The target is a cytoplasmic protein from Bacillota, or possibly one domain of it. The site in question combines loops, a short strand and parts of helices, and the binder is a 118-residue nanobody.

Target sequence: MSNKDIDLVKAKEHSAHNRQSLTTEQVCGCFFCQRIFDSKEIAWSDDDDTAMCPYCGIDAVIGESSGLPITKQFLRSMREYWFTESE

Starting nanobody: ELQLVESGGGLVQAGGSLTVSCAASGRTISDFILGWSRQAPGKERELVAVIKEDGITNYADTVKGRFTISRDNAKNTLYLQMNSLKPEDTAMYYCAAILRGFRYIVYWGQGTQVTVSG

Structure prediction before any mutation:
Amino acid sequence: MSNKDIDLVKAKEHSAHNRQSLTTEQVCGCFFCQRIFDSKEIAWSDDDDTAMCPYCGIDAVIGESSGLPITKQFLRSMREYWFTESE
Amino acid sequence: ELQLVESGGGLVQAGGSLTVSCAASGRTISDFILGWSRQAPGKERELVAVIKEDGITNYADTVKGRFTISRDNAKNTLYLQMNSLKPEDTAMYYCAAILRGFRYIVYWGQGTQVTVSG
Repeated sequence: MSNKDIDLVKAKEHSAHNRQSLTTEQVCGCFFCQRIFDSKEIAWSDDDDTAMCPYCGIDAVIGESSGLPITKQFLRSMREYWFTESE
Repeated sequence: ELQLVESGGGLVQAGGSLTVSCAASGRTISDFILGWSRQAPGKERELVAVIKEDGITNYADTVKGRFTISRDNAKNTLYLQMNSLKPEDTAMYYCAAILRGFRYIVYWGQGTQVTVSG
């Protein structure tokens, strides 16, 4: 693990169209607000198969089912890679 | 470049209502995810409401049924209607805009203060 680079580009693929992979109760994280939560907190609409974070509302949710480490450190790395703050 | 300016904050009595607005300039908001967050003194900034490009909304549990987010793309403006206000709603309210892309770009306004007496 420590010598293996996780591909942050491939990792983002797990944050879209992820309803099926998140149906099993599991730990999830949002890589925008960096909160970690249970998948049961996700509120799904009938027409949406991409999770929105129950805390920040951004579709940046990944779960344990992806095989990614759901840790504050990993979520921070994803945040820094995928989001740019502008003025 | 997109700029966001909040307005409409003020002092209101508990049980009252208030609308805050976020005027966008420099770029149209139609392609953006838009949201309101709030921060009370000594607390972390927390999401209040989000409205996506396609109109899908999401609300924090603490405001569901009391707050309504809306967007007016023709006026380039985001709104938050706040009803049944409680002292716990006292905070600086910030609008945000997030542009999807290869990397997401996040824009924040300066905030508008909402103070609920009670």

Residues are numbered sequentially along each chain, not by an antibody scheme, and every swap is in the binder. All structures and binding effects here are computed rather than measured.

Q: Does K52W/R103Y/V106K weaken the starting nanobody's interaction with the target?

A: Yes, it is predicted to weaken it. Originally, K52 in CDR2 rests on target M52. In CDR3, R103 lies against target Y81 and W82, while V106 touches target F32, F83 and E85. The variant has no reliable pose, so its contacts cannot show which swap is responsible.

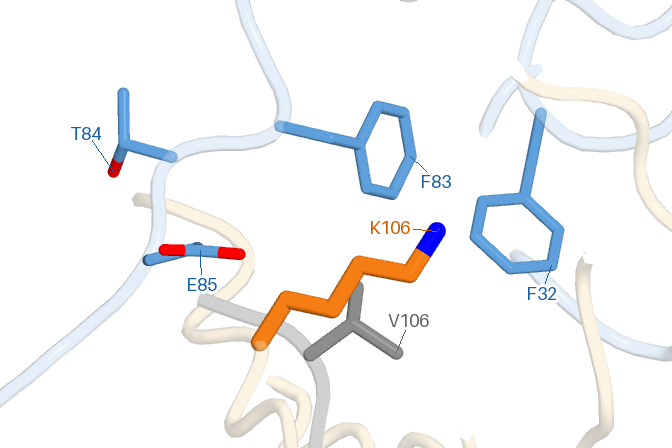
V106K beside target F32, F83, T84 and E85, with the old side chain gray, the new one orange and target residues blue. Only one of the repeated predictions is pictured each time, with dashes for its possible hydrogen bonds; some don't hold up in repeat predictions, and the text doesn't count them.

Q: Suppose V50G is introduced. What happens to binding?

A: Predicted binding increases. V50 in CDR2 touches target C56, whereas glycine makes no lasting contact. The binder shifts, and its framework L47 moves from target C56 to P54, gaining a backbone hydrogen bond, while CDR3 loses two hydrogen bonds. The benefit may come from this repositioning. V50G enters the working design, the best so far and the reference for the next variant.

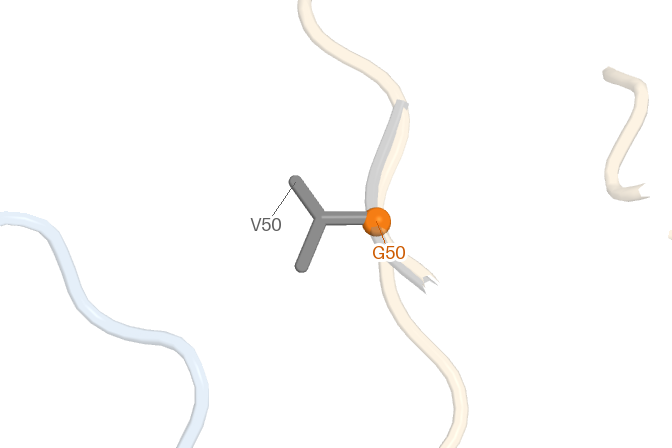
V50G, with the old binder laid onto the new pose and no target residue near enough to draw.

Q: Would I98L/R103K/Y104R bind more weakly than the working design, or more strongly?

A: More weakly, the prediction says. Among these CDR3 swaps, L98 still touches target I58, and K103 keeps hydrogen bonds to the target backbone but leans on Y81 instead of W82. R104 loses tyrosine's contact with target I58 and forms a salt bridge with target D59, close to the positive target K12. Repulsion may offset that bridge, though no swap is isolated.

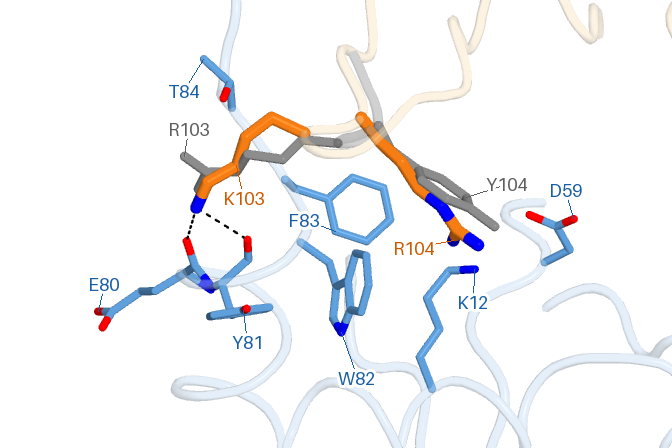
Y104R and R103K with target K12, D59 and E80 through T84.

Q: Is I33N/R103W/Y104D best labelled a gain, a loss or neutral for binding?

A: A large predicted loss. I33 in CDR1 only grazes the target, but R103 bonds to the backbone of target E80 and Y81, and Y104 nestles against target K12, I58 and F83. Disturbing this CDR3 pair is a plausible cause, although the variant cannot be placed with confidence.

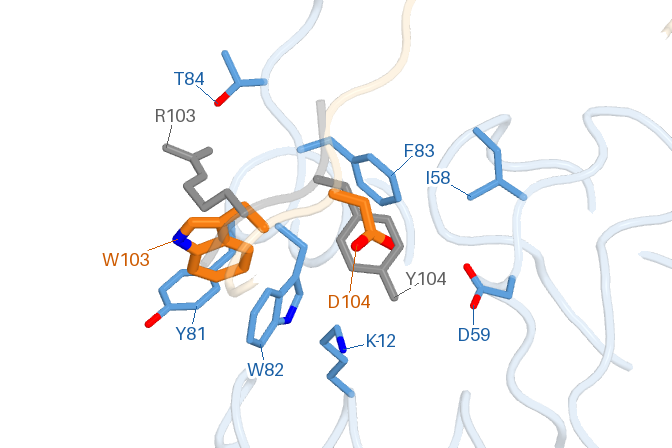
Y104D and R103W laid onto the earlier pose, near target K12, I58, D59, Y81, W82 and F83.

Q: Gain, loss or no change from R103D?

A: A computed loss, with no dependable pose. Aspartate is short and negative, so it probably cannot reproduce arginine's hydrogen bonds to the backbone of target E80 and Y81, or its reach across target W82.

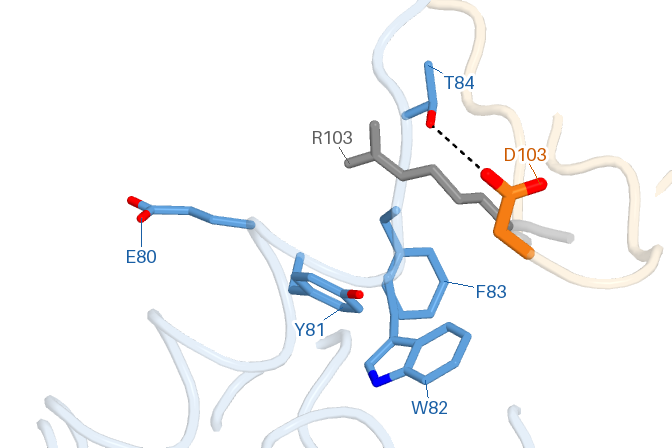
R103D beside target E80 through T84.

Q: Does R100Y leave binding unchanged?

A: No, predicted binding goes down sharply. R100 in CDR3 forms a salt bridge with target D59, which neutral tyrosine cannot make. The variant's placement is uncertain, but the result suggests that this charge pair matters.

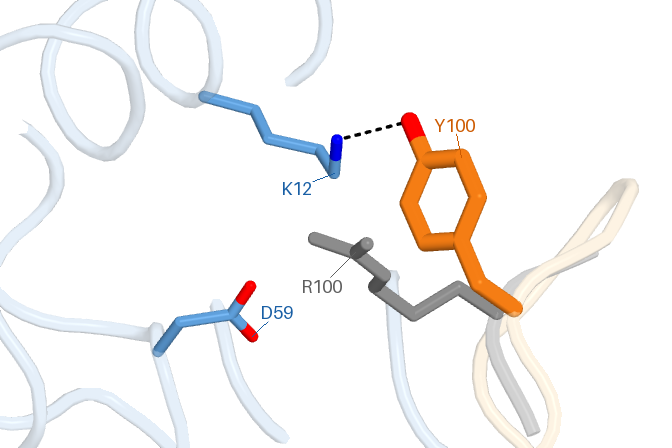
R100Y with target K12 and D59.

Q: Does V106R weaken the interaction?

A: Yes, the modelled interaction weakens. V106 sits on a hydrophobic patch formed by target F32, I58 and F83. A long, charged arginine probably suits that patch poorly, though there is no trustworthy pose to confirm it.

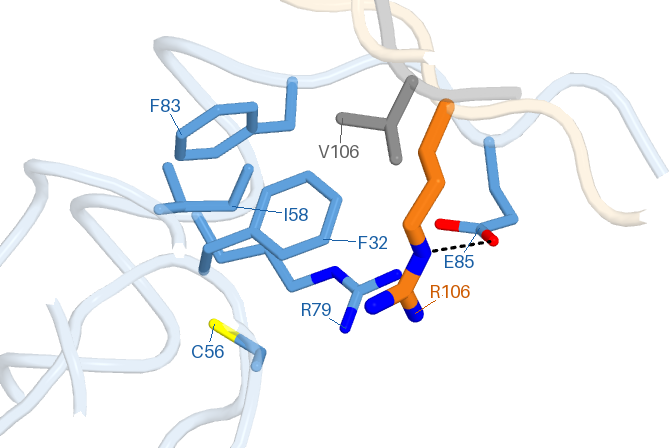
V106R among target F32, C56, I58, R79, F83 and E85.

Q: What happens to binding if N58F is introduced?

A: Predicted binding increases greatly. N58 in CDR2 touches target S45, while phenylalanine lies against target M52 and G57, a surface that probably favors a broad nonpolar ring. Nearby, binder T57 trades its hydrogen bond to target S45 for bonds to D46, and binder K52 exchanges a salt bridge with target D48 for contact with target M52. N58F joins V50G in the working design.

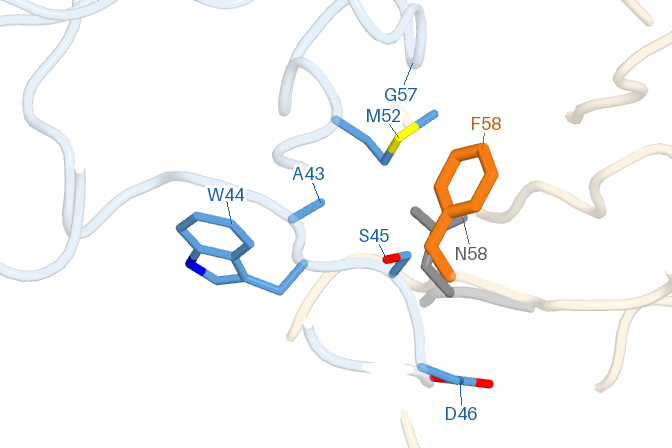
N58F with target A43 through D46, M52 and G57.

Q: Would Y104N bind more weakly than the working design, or more strongly?

A: Much more weakly, by prediction. Asparagine keeps the backbone hydrogen bonds with target W82 and T84 and still touches F83, but no longer reaches target K12 or I58. Binder T57 also loses its bonds to target D46. Backbone pairing apparently cannot make up for the missing ring.

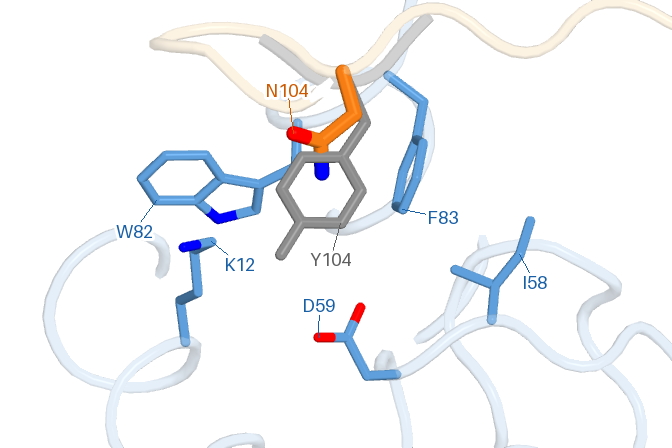
Y104N beside target K12, I58, D59, W82 and F83.

Q: Which label fits Y104E: gain, loss or neutral?

A: Loss, and a large one as computed. Glutamate forms a salt bridge with target K12, but sits near the negative target D59 and gives up contact with target I58. This mirrors the earlier arginine: with opposite target charges flanking the position, either charge seems to meet repulsion as well as attraction.

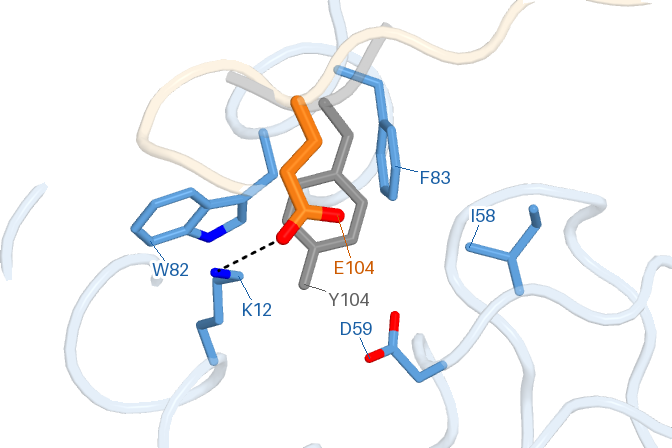
Y104E beside target K12, I58, D59, W82 and F83.

Q: Gain, loss or no change from R103N?

A: A large predicted loss. Asparagine retains the hydrogen bond to the backbone of target Y81 but loses contact with target W82, suggesting that side-chain length matters. CDR2 also loses contacts with target D46 and D47, so the cause may not be purely local.

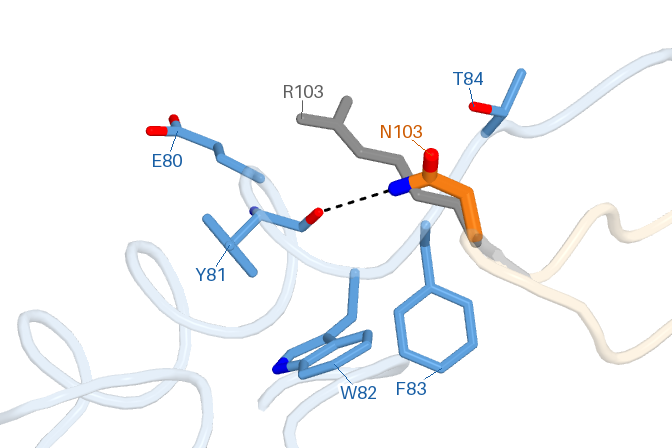
R103N next to target E80 through T84.

Q: Does I33R/Y104L/I105Q leave binding unchanged?

A: No, modelled binding falls steeply. R33 gains a salt bridge with target D59, which isoleucine only brushes, and binder position 105 stays at the fringe. L104 keeps its backbone bonds and its contact with target F83, but loses target K12 and I58. That resembles Y104N, although the three swaps cannot be separated.

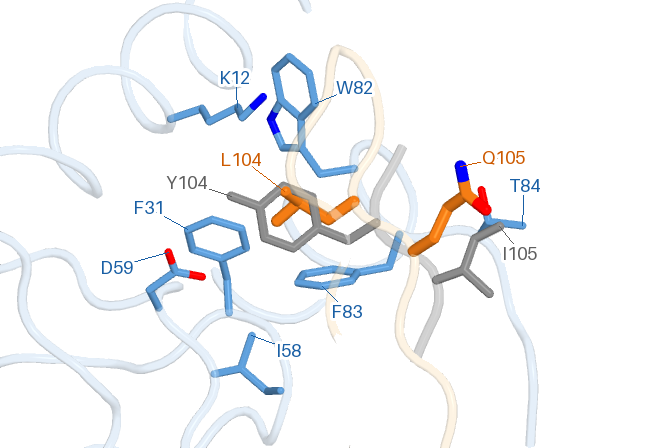
Y104L and I105Q near target K12, I58, D59, W82, F83 and T84.

Q: Does G50V/K52R/F102Y weaken the interaction?

A: No, the interaction is predicted to tighten. The restored V50 meets target C56 again. R52 keeps lysine's contact with target M52 and adds a hydrogen bond to the backbone of target G57. In CDR3, Y102 settles against target W82, which phenylalanine only skims.

The pose shifts too, bringing binder I33 onto target I58, binder L47 onto target C56 and binder F58 onto target A43. No single swap can take the credit, and the earlier gain from glycine suggests that the preference at position 50 may depend on its neighbors. All three swaps enter the working design alongside N58F.

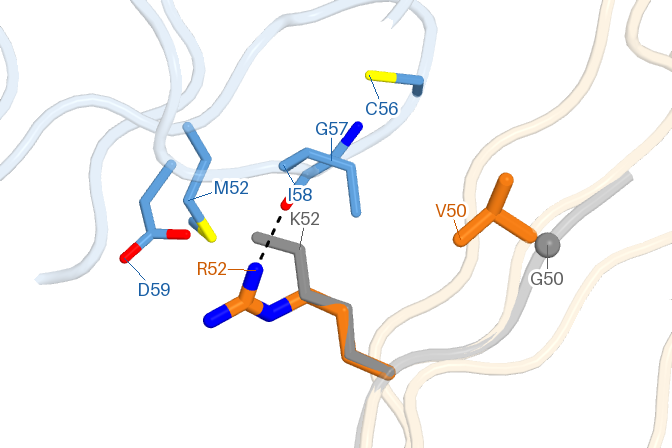
K52R and G50V near target M52 and C56 through D59, with the old binder laid onto the new pose.

Q: Suppose R52G/Y102F/Y107D is introduced. What happens to binding?

A: Computed binding decreases greatly. G52 loses arginine's contacts with target M52 and G57. F102 still rests on target W82, and D107 in CDR3 hydrogen-bonds to target S86 where tyrosine lay against it. Removing arginine is a plausible cause, but the other swaps may contribute.

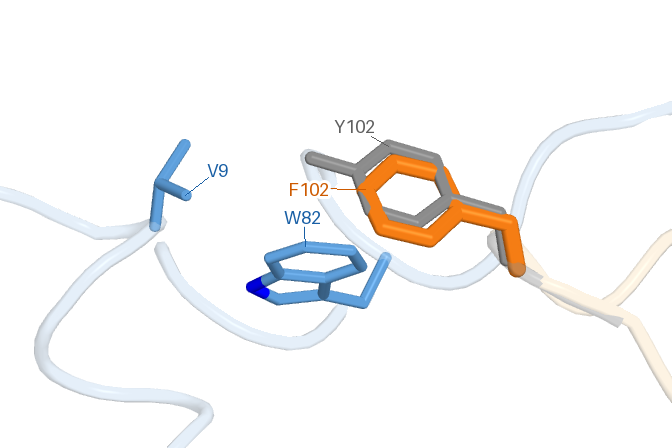
Y102F with target V9 and W82.

Q: Would R103K bind more weakly than the working design, or more strongly?

A: Probably neither, as the predictions are roughly equal. Lysine gives up a hydrogen bond to the side chain of target Y81, but keeps the one to its backbone and still lies along target Y81 and W82. A long, positive side chain appears sufficient. The working design keeps arginine.

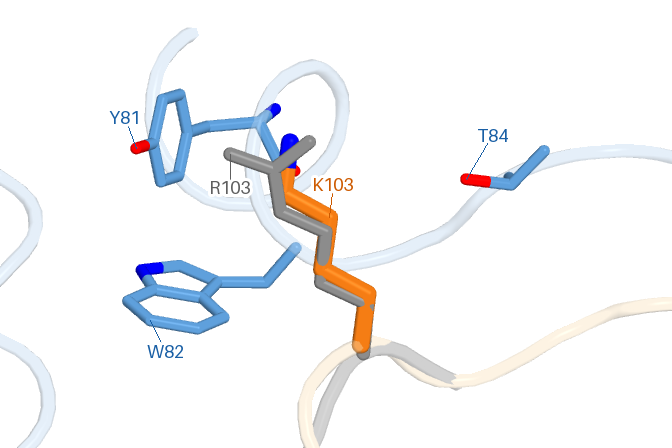
R103K beside target Y81, W82 and T84.

Q: Should Y104H be labelled a gain, a loss or neutral?

A: A large predicted loss. Histidine preserves the backbone pairing and the contact with target F83, but loses tyrosine's hydrogen bond and packing with target D59. Binder R103 also loses its bond to the backbone of target Y81. A smaller aromatic ring seems unable to match tyrosine's reach.

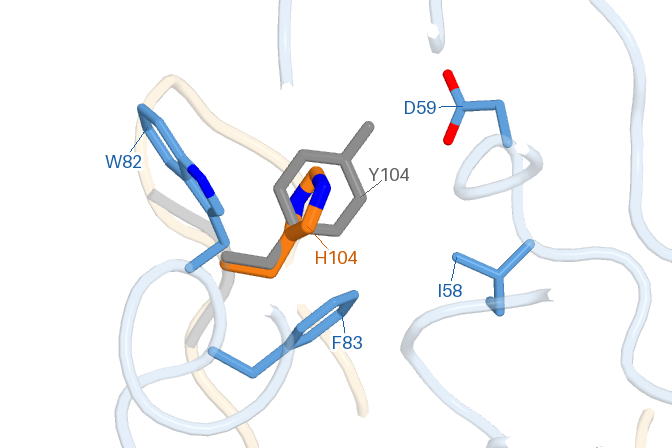
Y104H beside target I58, D59, W82 and F83.

The best design overall carries K52R/N58F/F102Y, with position 50 back at valine. It is predicted to bind far better than the start, and its interface is modelled with confidence.

Final sequence: ELQLVESGGGLVQAGGSLTVSCAASGRTISDFILGWSRQAPGKERELVAVIREDGITFYADTVKGRFTISRDNAKNTLYLQMNSLKPEDTAMYYCAAILRGYRYIVYWGQGTQVTVSG

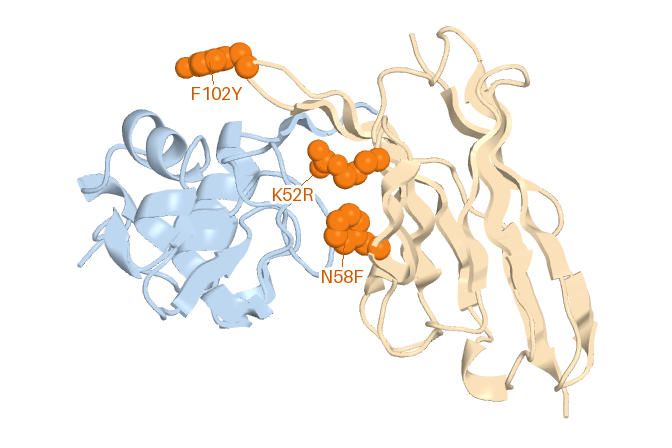
The final complex, with the target pale blue, the binder pale orange and side chains that differ from the start as orange spheres.

The predictions favor a binder whose CDR3 pairs its backbone with target W82, T84 and S86 through positions 104 and 106. They favor tyrosine at 104, a compact hydrophobic valine at 106, arginine at 100 facing target D59, and arginine or lysine at 103 along target Y81 and W82. In CDR2, phenylalanine at 58, covering the target loop from P54 to G57, is the clearest single improvement. Binder V50, R52 and Y102 are supported only as a group. The changes to avoid are losing the positive charge at 100, shortening 103, placing a long positive side chain at 106, and giving 104 a smaller or charged residue, even one that makes a new salt bridge.